# Fitting a minibinder to an ArsR family regulator

This site on an ArsR family transcriptional regulator from Dethiosulfovibrio posed a mixed chemical problem: a binder had to cover nonpolar side chains on several helices while accommodating nearby charges and the polar backbone of a C-terminal tail.

Target sequence: MTEKDRTAAIFKALSHPLRLEVVRRLGHGEECACKIAQWFDSDRTTVSKHLAVLKDAGVLKDRKEGQWILYSVALCCVLDMIECIDSGQCGPIS

Starting 65-residue minibinder: DAEDALSPDRQEVAIAIVYLTRMIVRKNGGSDAEAERMARRFEELMAENPGLPSEDVADRILKML

Folding the sequences together gives this model.
């Protein structure tokens, strides 16, 4: 994967409100895929697709713990972005 | 009406794109002015296309980067 391909994947992965919310909540700690699915009115297959997009872009990472797959934030700078979004201090003028 | 001007979800995506654009432009050796111009263009595209999903607007911006 080229540097431009990785950059485009990160950009696109974060250009979705559901995926931004996933990243926001994972800033508080890792969670298993089944619990992440409970945050939304979506089935596990839909949530798994969003998690895969975020993982393949390098925004999230996963690890196995027994039969569970746990997700956490891998690209730590996105948490600074989330703080800016929540505070309203780092974006363009609304 | 109350659900009016800009959706909060679209506003959050716009802020995220501004943040990421500054990072990408600086990594590629560009200026903050270039980053601000691209971020403003993205916001304009979001406003001009209220029915277009944020990912599709992002695809258009990526072609400019």
């Amino acid at each position: 994967m080229t540097e431009k391909d990785r950059t485009a994947a990160i950009f696109k992965a974060l250009s979705h409100p559901l995926r931004l919310e996933v990243v926001r909540r994972l800033g508080h700690g890792e969670e298993c895929a089944c619990k992440i699915a409970q945050w939304f009115d979506s089935d596990r297959t839909t949530v798994s697709k969003h998690l895969a997009v975020l993982k393949d872009a390098g925004v999230l990472k996963d690890r196995k713990e027994g039969q569970w797959i746990l997700y956490s934030v891998a690209l730590c700078c996105v948490l600074d972005m989330i703080e800016c979004i929540d505070s309203g201090q780092c974006g363009p003028i609304s | 009406d109350a659900e009016d001007a800009l959706s909060p979800d679209r506003q959050e995506v716009a802020i995220a794109i501004v943040y990421l654009t500054r990072m990408i432009v600086r990594k590629n050796g560009g200026s903050d002015a270039e980053a601000e111009r691209m971020a403003r263009r993205f916001e304009e595209l979001m406003a001009e296309n209220p029915g277009l999903p944020s990912e599709d607007v992002a695809d258009r911006i990526l072609k400019m980067l």

All structures and binding outcomes were computed, not measured. Each step modified the running best, and substitutions were carried forward only where stated. Residues belong to the binder unless assigned to the target.

## Around target Ser15 and Pro17

Step 1, D9V+V13T, left the design far less likely to bind, by the model. On helix 1, Asp9 had rested on target Pro17, and Val13 on target Ser15, His16 and Pro17. The variant could not be placed reliably. Threonine resembles valine in shape but has a hydroxyl that may be costly to bury, although either substitution could have been responsible.

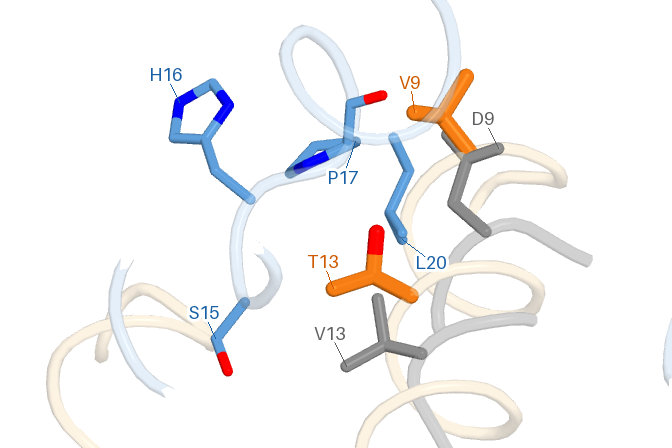
D9V+V13T beside target Ser15, His16, Pro17 and Leu20, with old side chains gray, new ones orange and target residues blue. Each close-up shows one of several predicted models, with close polar atoms joined by dashes; the text goes by what most predictions agree on, which may be fewer bonds.

Step 2, D1S+S54T, made binding more likely in the model and became the running best. Position 1 had no lasting contact in either form. On helix 3, Ser54 had only grazed target Ser15, whereas Thr54 hydrogen-bonded to its backbone. Threonine's branch may have oriented the hydroxyl, but this substitution was not tested alone.

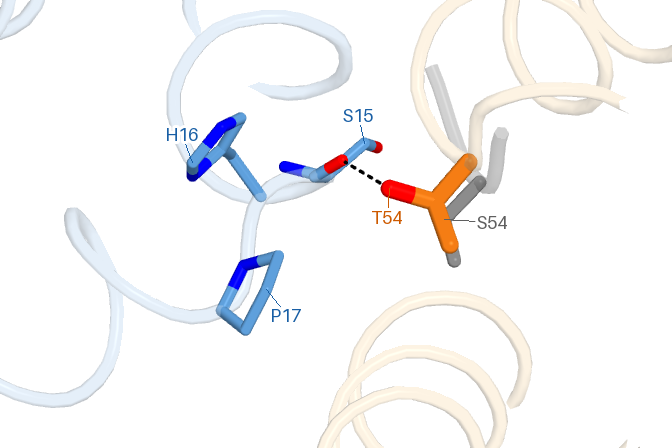
S54T near target Ser15, His16 and Pro17.

With D9M+D32W in step 3, predicted binding became far less likely. Asp9 had touched target Pro17, while Asp32 on helix 2 had no regular partner. No dependable complex emerged, so contacts could not explain the cost of replacing two acids with larger nonpolar groups.

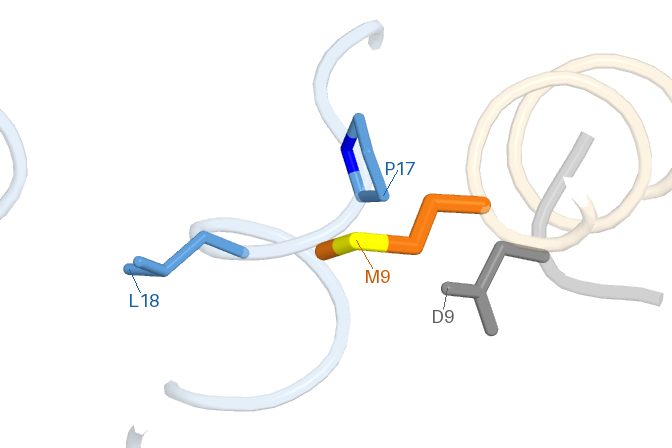
D9M beside target Pro17 and Leu18.

## The target's first helix and its tail

Step 4, I24Y, left the modelled likelihood of binding about the same. Ile24 had lain against target Thr7 and Phe11. Tyrosine kept the first contact and exchanged the second for target Lys4, apparently an even trade.

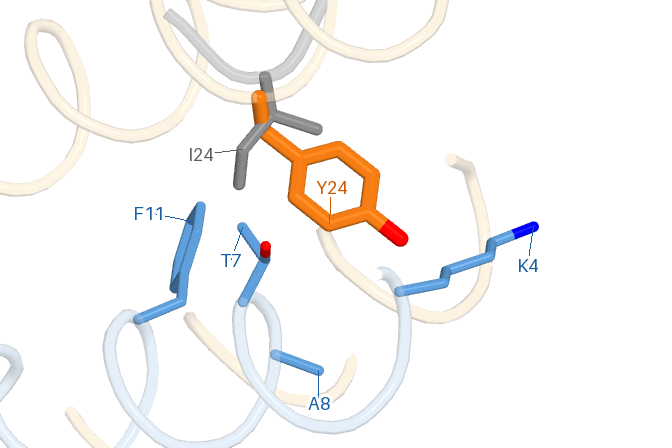
I24Y among target Lys4, Thr7, Ala8 and Phe11.

Step 5 introduced R22Q, which the model judged far less likely to bind. Arg22 had donated a hydrogen bond to the backbone of target Cys90, while Gln22 merely brushed target Ile93. The shorter, neutral side chain probably could not secure the tail in the same way.

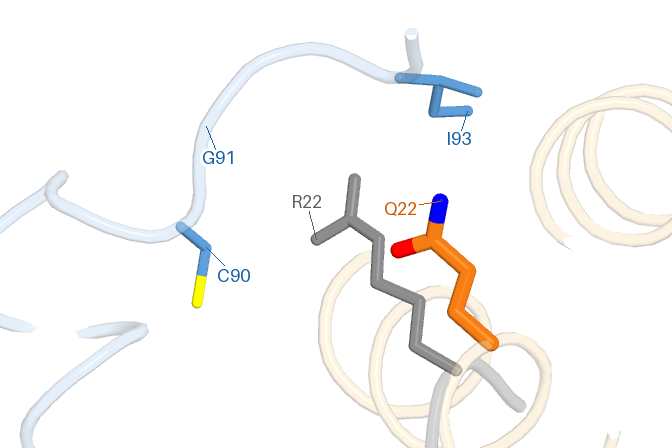
R22Q near target Cys90, Gly91 and Ile93.

E3F, in step 6, raised the predicted likelihood of binding and was kept. Glu3, in a loop, had no consistent partner, but Phe3 settled against target Pro92, plausibly because aromatic faces suit proline rings. Ile15 and Tyr19 also gained contact with target Cys90, and Val18 with target Ile93. Meanwhile Val13 lost target Leu20, and Ile17 lost target Ser15.

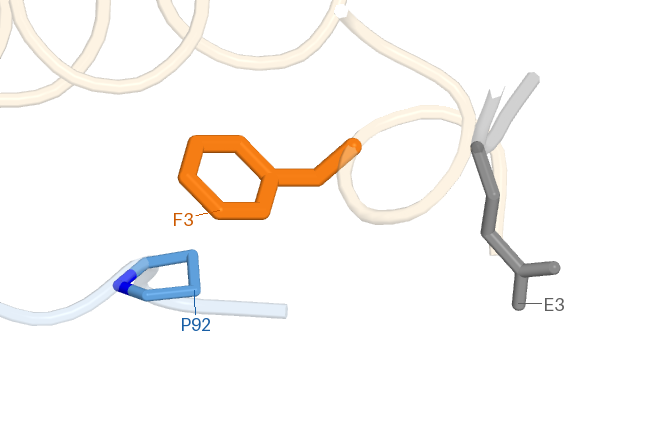
E3F beside target Pro92, with the old binder laid onto the new pose.

Step 7 combined R22W+R40T+D59K and was far less likely to bind, by the model. Arg40 had leaned on target Ile93, Arg22 had skimmed it, and Asp59 had formed a salt bridge with target Lys12. Lys59 might repel that lysine and tryptophan might crowd the tail, but the variant had no trustworthy placement to support either explanation.

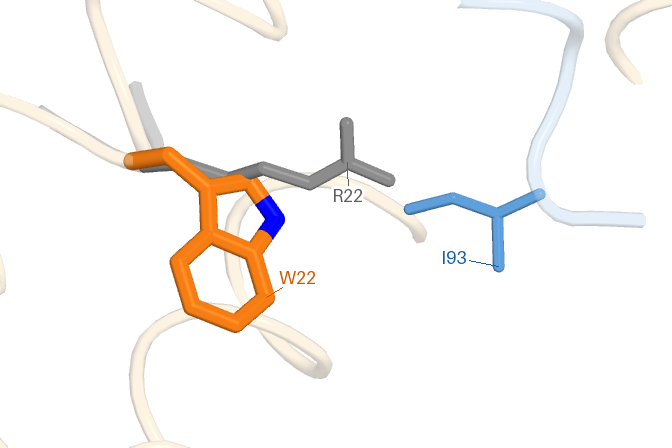
R22W near target Ile93, with the variant laid onto the earlier design's pose.

## Target Phe11, Met81 and their surroundings

In step 8, I15R+T54S+A58V gave a new running best, predicted to be more likely to bind. Val58 kept alanine's contact with target Phe11 and added target Ser15, perhaps filling spare room. Arg15 retained target Ile85 but lost target Cys90, and Ser54 gave up the backbone hydrogen bond, which was evidently dispensable here. Elsewhere Leu65 reached target Phe11, while Phe3, Val18 and Leu20 lost target Pro92, Ile93 and Leu14, respectively. No single substitution could be credited.

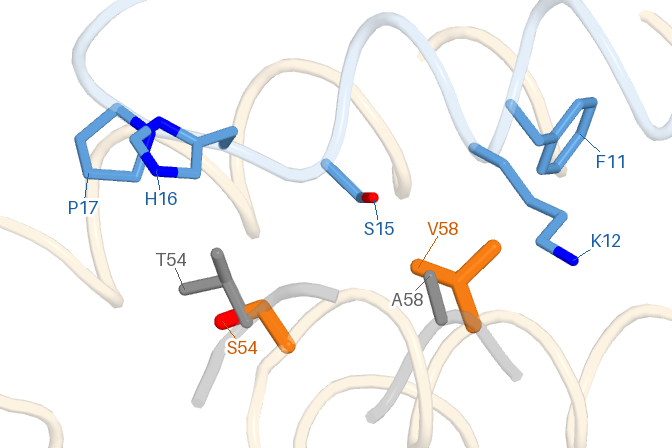
A58V+T54S near target Phe11, Lys12 and Ser15.

Y19H+R26K+L65H, step 9, sharply lowered the computed likelihood of binding. Tyr19 had covered target Met81, Cys84 and Ile93; histidine kept the first two and added target Ile85 and Cys90. Lys26 lost arginine's faint touch on target Ile93, and His65 left target Phe11. Despite new tail contacts, Leu20 lost target Met81, Leu62 lost target Phe11, and the salt bridge from Lys27 to target Glu3 broke. The more polar histidines may have loosened the nonpolar center.

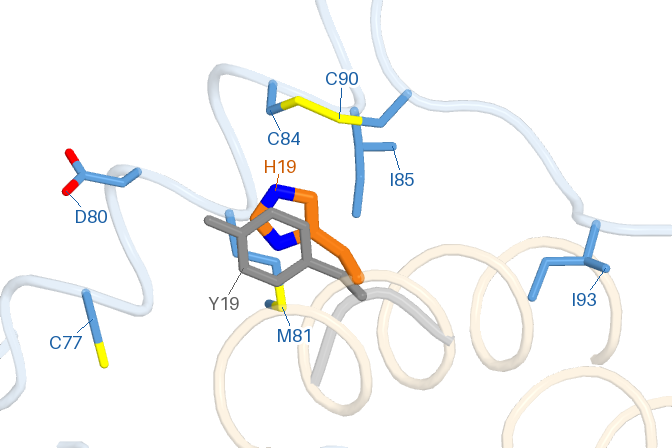
Y19H among target Met81, Cys84, Ile85, Cys90 and Ile93.

After R26Q+E55H in step 10, the model found binding far less likely. Glu55 had touched target Lys12 and paired with target Arg19, whereas His55 only grazed target Ser15. Gln26 lost a marginal contact with target Ile93. Histidine cannot supply a negative charge, so the missing salt bridge seemed the likelier cause.

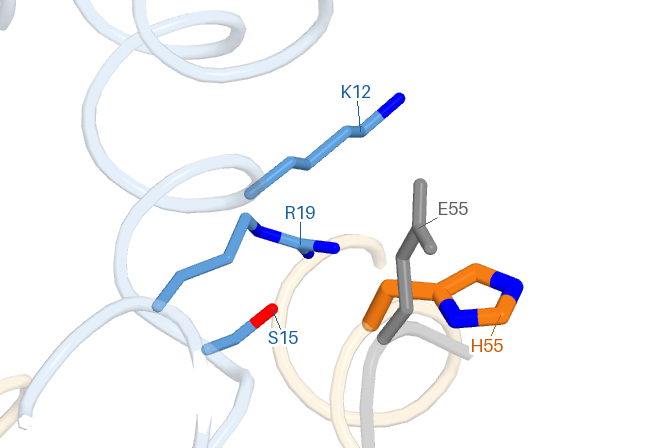
E55H near target Lys12, Ser15 and Arg19.

Step 11, E43V+I61F, was more likely to bind, by the model, and was carried forward. Neither old side chain had held a steady contact. Val43 lightly touched target Ile93, and Phe61 did the same at target Phe11. Phe3, Arg15 and Val18 all gained packing against target Ile93, suggesting an indirect benefit from a more nonpolar setting for the tail.

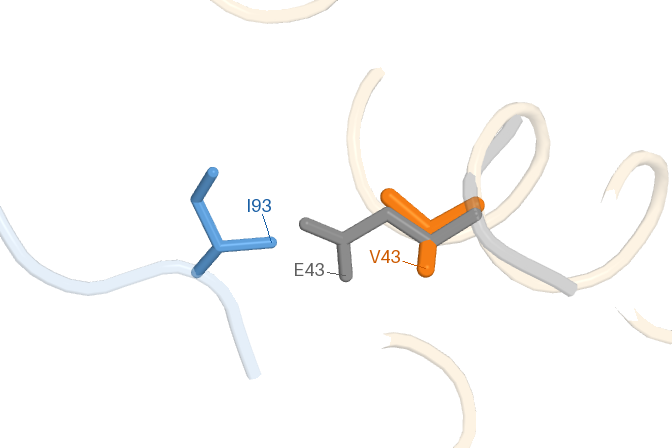
E43V beside target Ile93.

V13T+L20V made predicted binding far less likely in step 12. Leu20 had spanned target Phe11, Leu14 and Met81, but the shorter valine reached only the first. Thr13 kept target Ser15 and lost target His16. Both substitutions thinned the packing along helix 1, and both may have contributed.

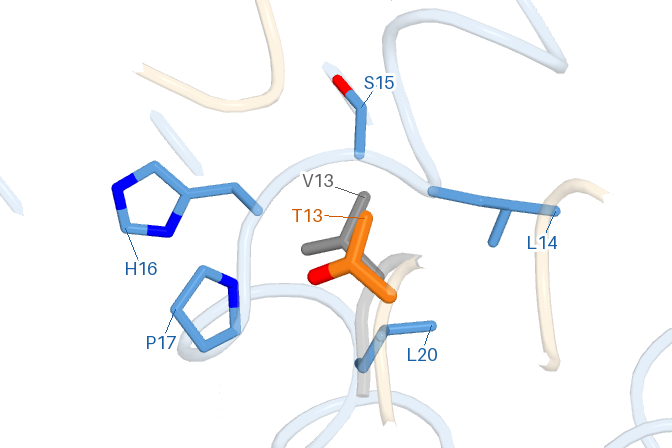
V13T near target Leu14, Ser15, His16 and Pro17.

## The rim of the interface

Step 13, R15E+L62V, was about as likely to bind as the running best, by the model. Glu15 touched target Ile85 and Ile93 as arginine had, suggesting that the side chain's carbon atoms mattered more than its charge. Val62 preserved leucine's contacts with target Ala8 and Phe11.

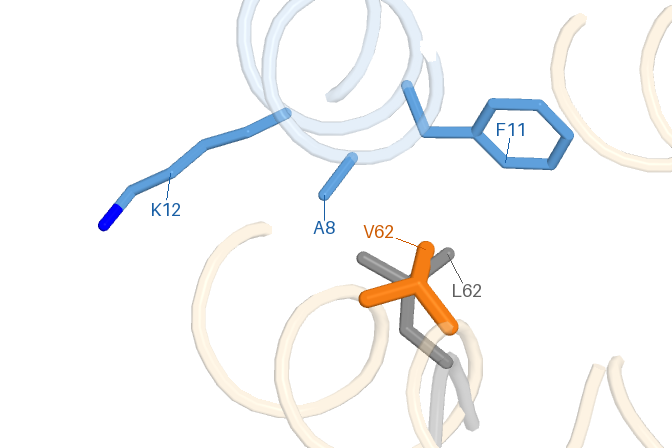
L62V beside target Ala8, Phe11 and Lys12.

In step 14, E12D+D59E left the prediction essentially unchanged. The shorter Asp12 still paired with target Arg24 and also touched target Leu20. The longer Glu59 stopped packing against target Lys12 but kept the salt bridge. Both sites appeared to tolerate a different length when the charge stayed.

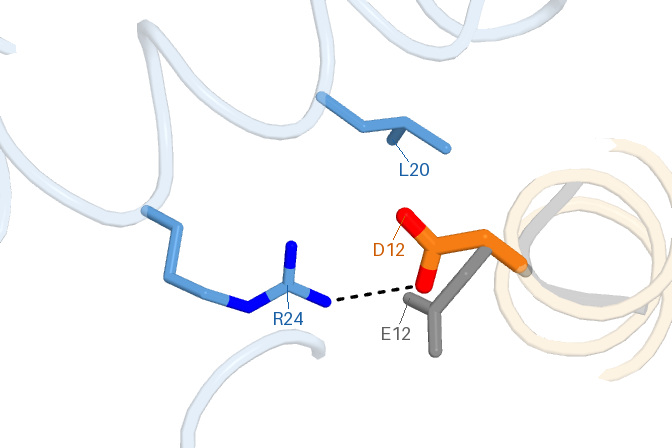
E12D near target Leu20 and Arg24.

Step 15 brought D9I+V13T+E36L, and binding became less likely in the model. Ile9 kept aspartate's contact with target Pro17, Thr13 again lost target His16, and Leu36 gave up a slight touch on target Pro92. Tyr19 also lost target Cys90, and Arg22 lost its hydrogen bond to the backbone of target Pro92. A looser hold at either target His16 or the tail could have explained the decline.

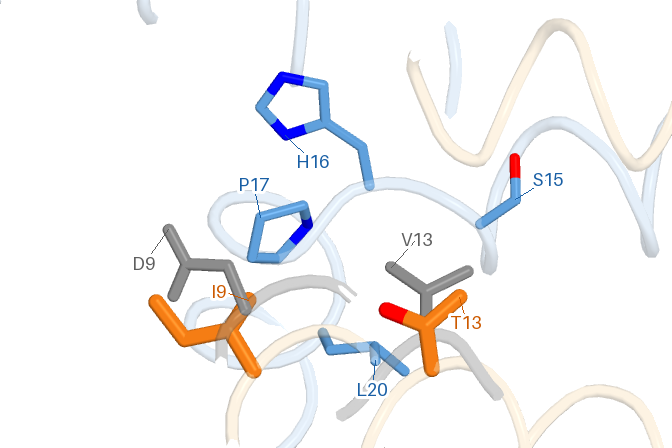
D9I+V13T beside target Ser15, His16 and Pro17.

The model rated step 16, V13L+D59E, less likely to bind. Leu13 kept target Ser15 but lost target His16, while Glu59 remained paired with target Lys12. Asp9, Tyr19 and Leu20 lost target Pro17, Cys90 and Leu14, respectively. Since D59E had been tolerated in step 14, suspicion fell on leucine, which may have been too bulky to seat helix 1 closely.

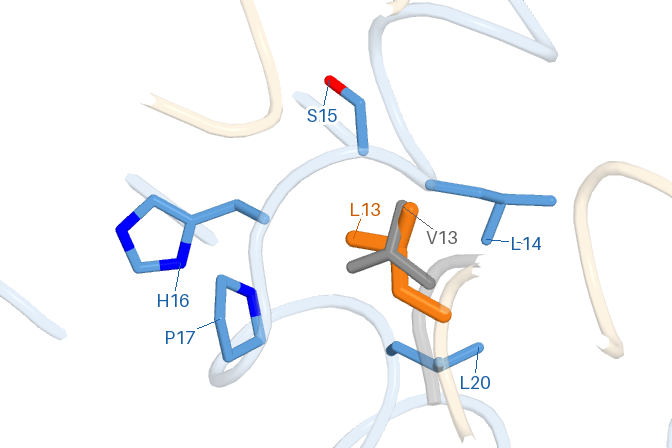
V13L near target Leu14, Ser15, His16 and Pro17.

F3M, step 17, made no clear difference to the predicted likelihood of binding. Phe3 had rested on target Ile93, which methionine only brushed. Val43 gained packing on that residue as Arg15 lost it, so neighbors may have compensated.

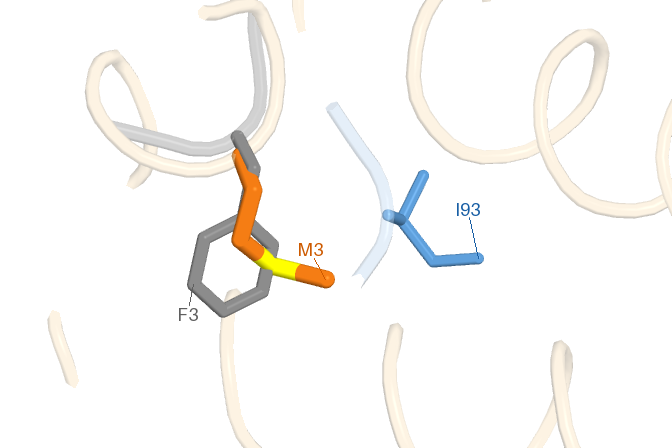
F3M beside target Ile93.

## The whole interface

The best design came from step 11. It carried D1S+E3F+I15R+E43V+A58V+I61F, with position 54 back at serine. By the model, it was far more likely to bind than the start, and its interface was predicted with confidence.

Final sequence: SAFDALSPDRQEVARAIVYLTRMIVRKNGGSDAEAERMARRFVELMAENPGLPSEDVVDRFLKML

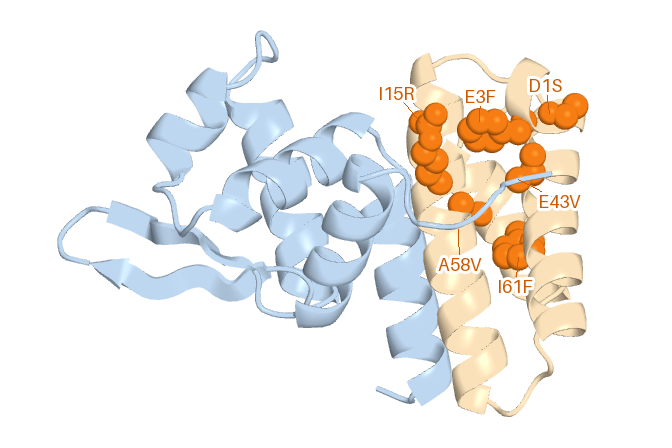
The final complex, with the target pale blue, the binder pale orange and side chains that differ from the start as orange spheres.

The predictions favored a nonpolar center. Ile17, Leu20, Ile24, Val58, Leu62 and Leu65 surrounded target Phe11, while Ala16, Tyr19 and Leu20 covered target Met81. A compact valine was preferred at position 13, against target Ser15 and His16: every variant with threonine or leucine there fared worse, though each carried other substitutions.

At the rim, the favored designs placed acids at positions 12, 55 and 59, opposite target Arg24, Arg19 and Lys12, and Lys27 opposite target Glu3. For the target's tail, the model favored Arg22 as a long hydrogen-bond donor and a sizeable nonpolar residue, phenylalanine or methionine, at position 3.

The clearest substitution to avoid was R22Q. With less certainty, because the substitutions came in groups, the predictions also argued against shortening Leu20, putting histidine at positions 19 and 65, or removing the negative charge at positions 9, 55 and 59.